A phenylalanine on one helix of the target, a Chironomus odorant-binding protein, is the landmark of this site: the starting nanobody rests three hydrophobic side chains against it. Every structure and effect on binding here is computed, and none is measured.

The target sequence is MKFLPFLFIGFAGLWAVNAMSDENKEMLKSFAEDCKKTEGASDADVNKMADEEYPDSKEGKCLVACMQEQFGVVKDGKYQKENVQALIEMVAGDDEAKKAQAEPMAEACTKESDPDRCEFGVKVAKCLEKEGKERGFKS

The starting nanobody is QVQLVESGGGLVRTGGSLRLSCAASGSILSTFFTKWYRQAPGLQREWIATINSGGTVNYASSVEGRFTGSRENEETVYLYLNNLEPEDTAVYYCEVIDLVGMKRYWGQGTQVTVSS

Folding the sequences together gives this model.
């Protein structure tokens, strides 16, 4: 069972998944490597994300924002509902019940705001995690 | 077996243009994210752009307005490099990311050299 895509979308930063394998943790670290270097985040920040926790440091929060920008979750400080909906639909795959949840999930997080780019990224990630948990995207 | 090949690099004068291509078998470009990076000798690789399966493109600020990405079809994406400067000299790589399958595919890169 692959739970990691929601983690990556919001992170990224979708909600934590208890069953993440060591292989998937290493792949998550590889996805984050460029943003880690760009934002000056630490190995500890990336390890927290691999352990399904949000970073506490300024640079770790900026790592979250960087990944969201690279994948189109946020552009120019603005949440991109349509792109987020498309990402959730991709993660749902052929599961029509989950696919039907993509629009309401993406819409629910339009309420998030913060003038700080990095704090905004974490708020968006936490919102998407909460919505995914509430709608059964975690088995 | 997925094969991922960059092409279109070369030598060009300052102010010139190039079109880079990223070609893949198996329709992975229509399903996943395609990222472009570049790396100059001795420097960290730099993210340039991400093209989603629907063709929406997100650019790094360092290249926005000069570089344009597009998806031509299910097997080919392009990166148009305009108004090139010597600082754009690097090896350019495409990388395909399967978020659901947790896989990455990348090629060997294509050299871009911009002369004064």

Numbering is sequential along each chain, not by an antibody scheme. The landmark is target Phe71, which forms a hydrophobic patch with Met27, Phe31, Leu87 and Met90. The binder covers it with CDR1 and CDR3, while its framework meets target Asp34. All mutations are in the binder, and the parent sequence is the best design so far.

The first variant is N58S+I97D+L99P+K103L. Binder Ile97 and Leu99 in CDR3 both lie against target Phe31 and Phe71, while Asn58 and Lys103 only graze the target. The predicted hold is far looser than the parent's, and no reliable pose emerges. A charge and a proline probably suit the aromatic patch poorly, though no single mutation can be blamed.

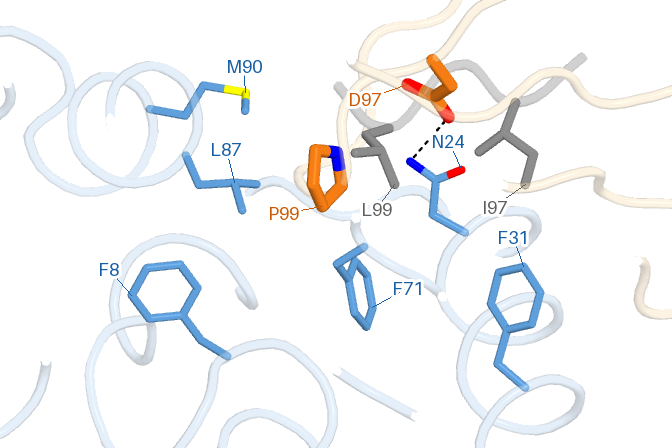
L99P and I97D near target Phe31, Phe71 and Met90, with old side chains gray, new ones orange and target residues blue. Here and below, any dashes link polar atoms that lie close in one sampled model; the description keeps to bonds found in a majority of the models.

V100S changes a CDR3 valine that leans on target Met90. Predicted binding strength is far lower, and the binder finds no dependable placement. The starting pose may rely on that small hydrophobic contact, which serine would make poorly.

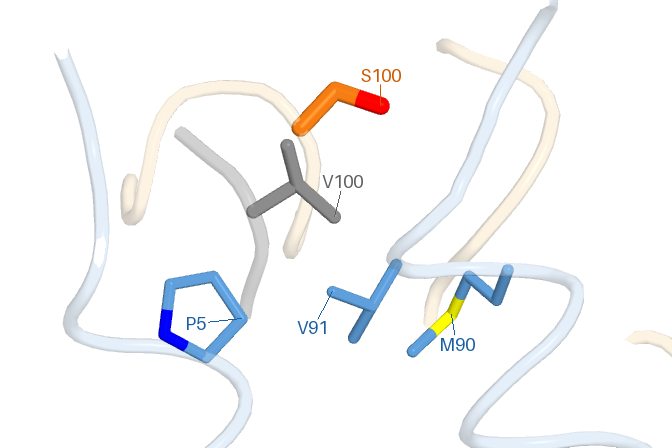
V100S, laid onto the parent's pose, near target Pro5, Met90 and Val91.

T50N+V100Y replaces the same valine along with CDR2 Thr50, which hydrogen-bonds to the backbone of target Gln70. Binding would probably be badly compromised. With no trustworthy pose, a lost hydrogen bond cannot be told from an ill-fitting ring.

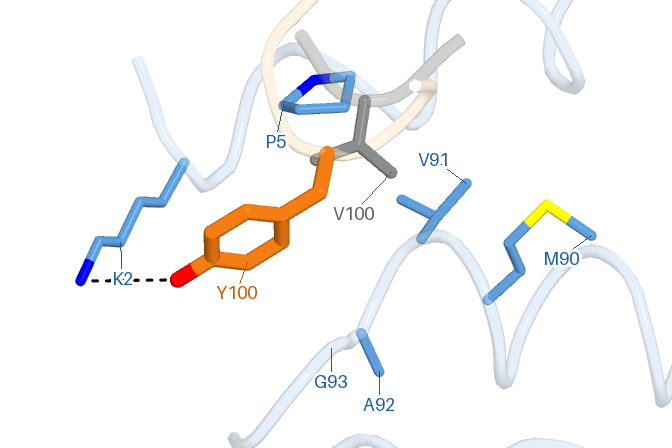
V100Y near target Pro5, Met90 and Val91.

G54F+T56D alters CDR2, where Gly54 has no stable contact and Thr56 brushes target Asn83. The prediction classes the pair as affinity-enhancing, and it becomes the parent. Phe54 lies against target Asn83, Ala86 and Leu87, and Asp56 forms a salt bridge with target Lys75. The pose shifts: binder Phe33 leaves Leu87 and Met90, and binder Lys35 loses its hydrogen bond to Gln70. New hydrophobic cover and a charge pair plausibly outweigh those losses, though their shares are unknown.

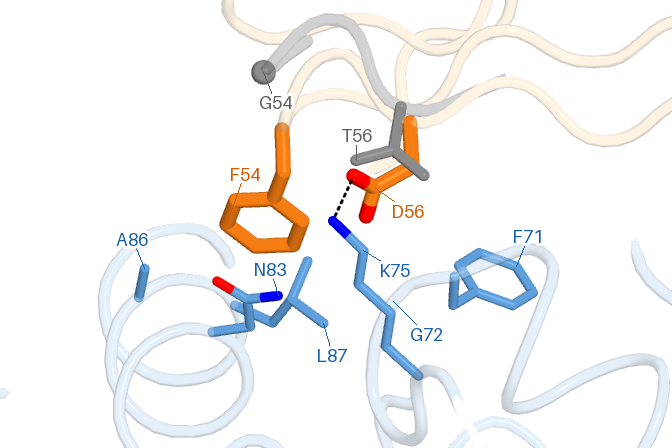
G54F and T56D near target Lys75, Asn83, Ala86 and Leu87, with the old binder laid onto the new pose.

N58K replaces a CDR2 asparagine that now hydrogen-bonds to the backbone of target Glu69 and touches Gln70. The variant is predicted to perform better than the parent and is carried forward. Lys58 runs along both residues and forms a salt bridge with Glu69, which apparently outweighs the nearby like charge of target Arg117.

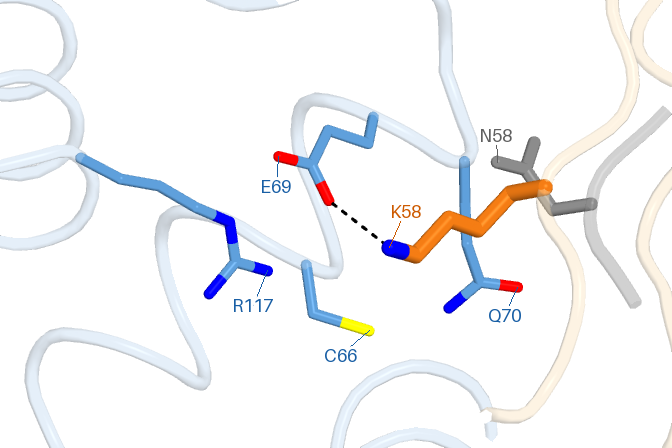
N58K near target Glu69, Gln70 and Arg117.

In N52R+L99V, the outgoing CDR2 asparagine bonds to the backbone of target Gln70, and it and the leucine both touch Phe71. The modelled complex binds far less tightly. Arg52 keeps the backbone bond and Val99 meets target Phe31, but neither reaches Phe71. The pose shifts and binder Tyr37 loses target Asp34, so the cost is probably spread across the interface.

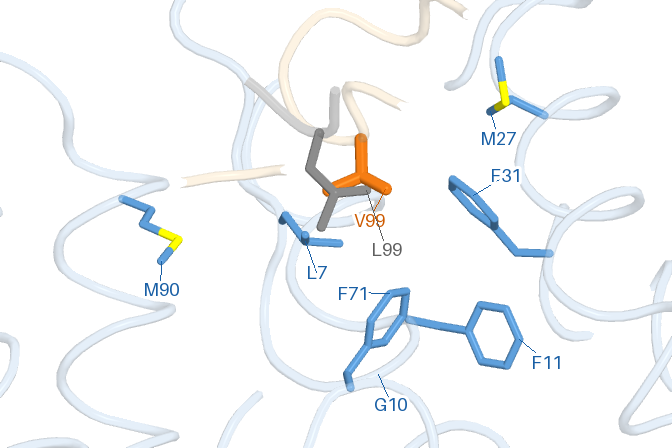
L99V near target Met27, Phe31, Phe71 and Met90.

F54L+V100P exchanges the ring lying on target Asn83, Ala86 and Leu87, and the valine on Met90. The computed hold is much looser. Pro100 still touches Met90, but Leu54 keeps only Asn83. Reduced hydrophobic cover is a likely cause, although proline may also strain CDR3.

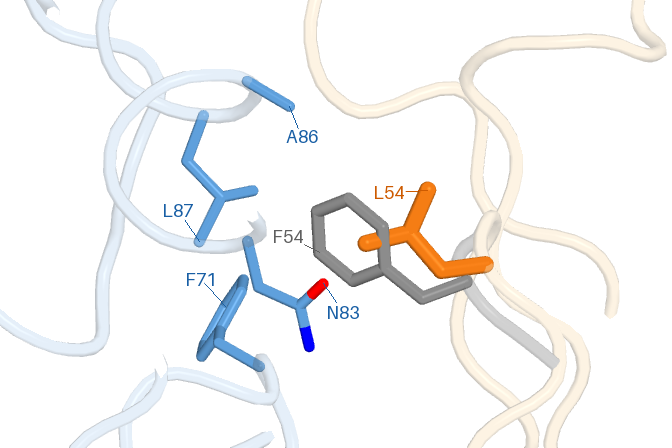
F54L near target Asn83, Ala86 and Leu87.

N52A+L99I again changes two residues that touch target Phe71, one also bonded to the Gln70 backbone. Predicted binding strength falls far below the parent's. Ala52 makes no lasting contact, Ile99 moves to target Met90, and the pose shifts. Both variants at this pair of positions give up contact with Phe71, but neither shows which mutation matters more.

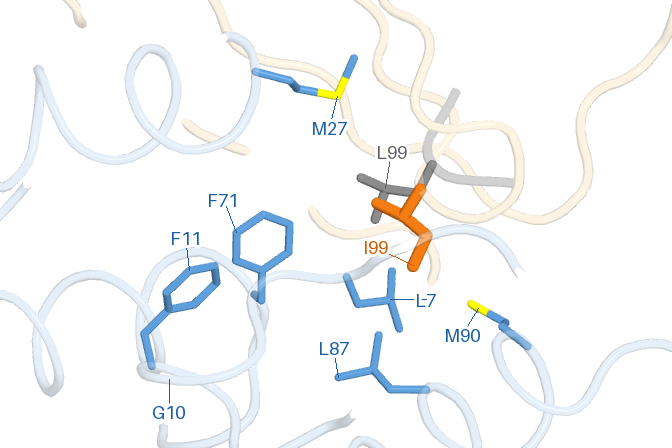
L99I near target Phe71, Leu87 and Met90.

F33L swaps the CDR1 ring that sits against target Phe31 and Phe71. Binding would probably be compromised. Leu33 keeps only Phe71, and binder Lys35, Trp47 and Lys58 each lose some packing. The ring seems to span the two phenylalanines and help seat its neighbours.

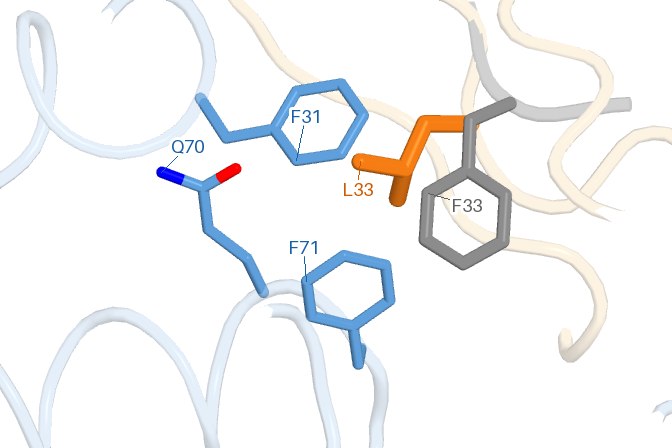
F33L near target Phe31, Gln70 and Phe71.

F33L+T50V+F54L+M102R replaces both rings, the threonine bonded to target Gln70, and a CDR3 methionine touching target Asn24 and Met27. It is predicted to be strongly affinity-reducing. The binder docks differently, with Val50 on target Met27 and Phe31, Leu54 on Glu69 and Gln70, and Arg102 bonded to the Met90 backbone. Several contacts that defined the parent's orientation probably go at once.

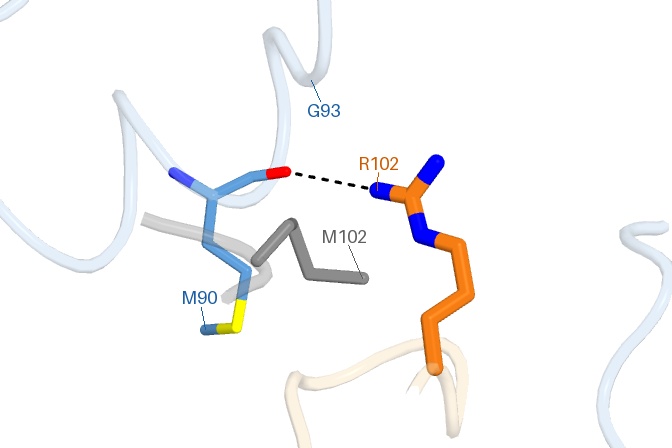
M102R near target Met90 and Gly93, with the old binder laid onto the new pose.

T31V+F33K+T50E+R104L changes Thr31, which touches target Met90; Phe33, on the two phenylalanines; Thr50, bonded to Gln70; and Arg104, which meets Met27 and bonds to Ser30. The variant is predicted to perform far worse and has no credible pose. Burying charges at binder positions 33 and 50 is a plausible cause, though it is not isolated.

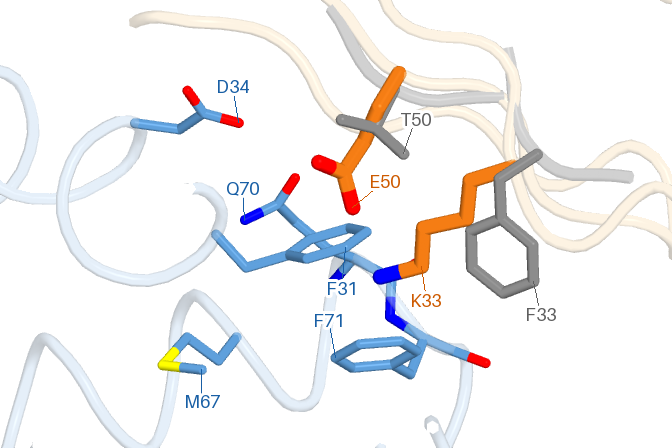
F33K and T50E, laid onto the parent's pose, near target Phe31, Asp34, Gln70 and Phe71.

In T31N+I97V+V100E+M102G, Thr31 and Val100 start on target Met90, Ile97 on Met27 and Phe31, and Met102 on Asn24 and Met27. The modelled complex binds more tightly, and this becomes the parent. Asn31 and Val97 keep their predecessors' contacts, Glu100 has no persistent partner, and Gly102 only skims Met27. Binder Leu99 now reaches Met90, and binder Ser61 gains a hydrogen bond to target Thr38. A less bulky CDR3 may settle better, but the contacts do not fully explain the gain. In this background, valine at position 100 is dispensable.

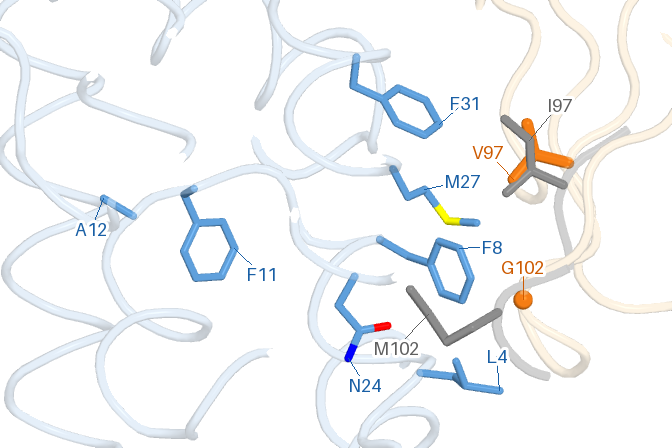
M102G and I97V near target Asn24, Met27 and Phe31.

K35Q replaces a CDR1 lysine that hydrogen-bonds to target Ser30, lies against Phe31 and forms a salt bridge with Asp34. The predicted hold is far looser, with no well-defined pose. Glutamine can donate hydrogen bonds but is neutral, which points to the charge.

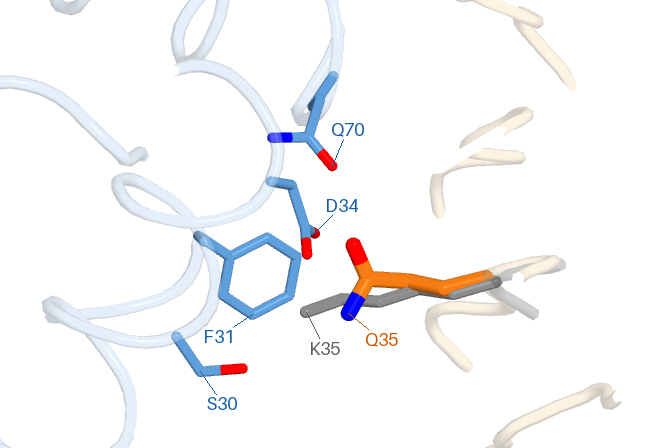
K35Q, laid onto the parent's pose, near target Ser30, Phe31 and Asp34.

K35M puts an uncharged chain of similar shape between the same three target residues. Predicted binding strength is much lower. Met35 keeps Phe31 but neither polar interaction, and as the pose shifts, binder Ser61 lets go of target Thr38. Packing alone appears insufficient.

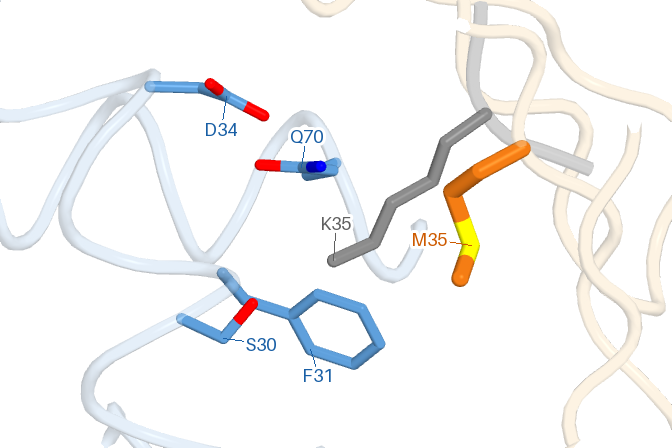
K35M near target Ser30, Phe31 and Asp34.

K35N substitutes a short amide for the lysine paired with target Asp34. Binding would probably be severely compromised, and no placement is convincing. Asparagine offers neither the charge nor the reach.

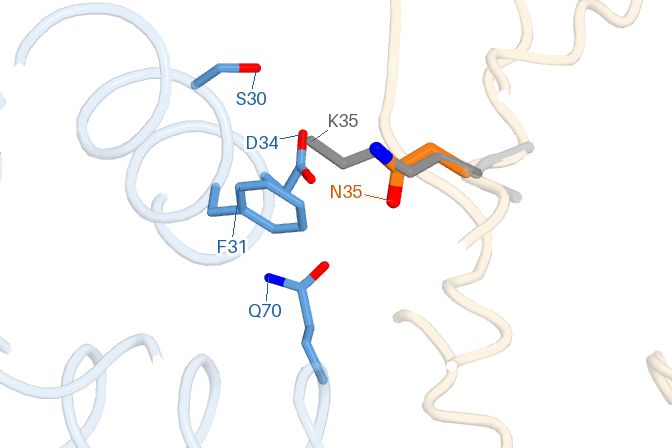
K35N, laid onto the parent's pose, near target Ser30, Phe31 and Asp34.

K35W puts a large ring where the lysine meets target Ser30, Phe31 and Asp34. The prediction is strongly affinity-reducing, again without a settled pose. Crowding may contribute, but what all four replacements share is the loss of the positive charge.

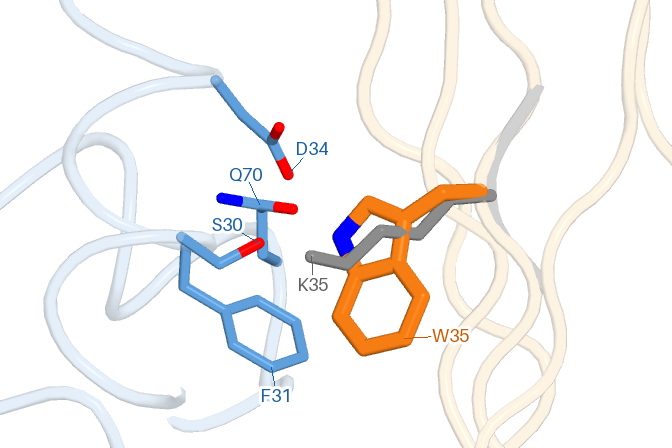
K35W, laid onto the parent's pose, near target Ser30, Phe31 and Asp34.

The best design overall carries T31N+G54F+T56D+N58K+I97V+V100E+M102G. It is predicted to bind far better than the start, with a confidently modelled interface.

Its sequence is QVQLVESGGGLVRTGGSLRLSCAASGSILSNFFTKWYRQAPGLQREWIATINSFGDVKYASSVEGRFTGSRENEETVYLYLNNLEPEDTAVYYCEVVDLEGGKRYWGQGTQVTVSS

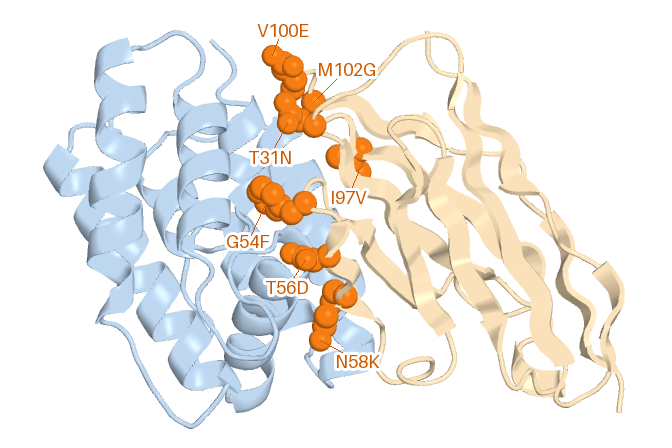
The final complex, with the target pale blue, the binder pale orange and side chains that differ from the start as orange spheres.

The predictions favor a binder that covers this target's hydrophobic patch and pairs the charges around it. Single mutations give the firmest guidance: lysine at binder position 35 for target Asp34, phenylalanine at 33 across Phe31 and Phe71, and lysine at 58 for Glu69. Combined mutations support phenylalanine at 54 over Ala86 and Leu87, aspartate at 56 facing Lys75, small polar residues at 50 and 52 bonding to Gln70, and aliphatic residues at 97 and 99 on Met27, Phe31 and Met90. Binder Tyr37, Trp47 and Ser61 add framework contacts but are never varied, while positions 100 and 102 can give up their hydrophobic side chains in the final combination. The predictions argue against neutralizing position 35, trading the phenylalanines at 33 or 54 for leucine and, less certainly, placing charge or proline against the target's two aromatic rings.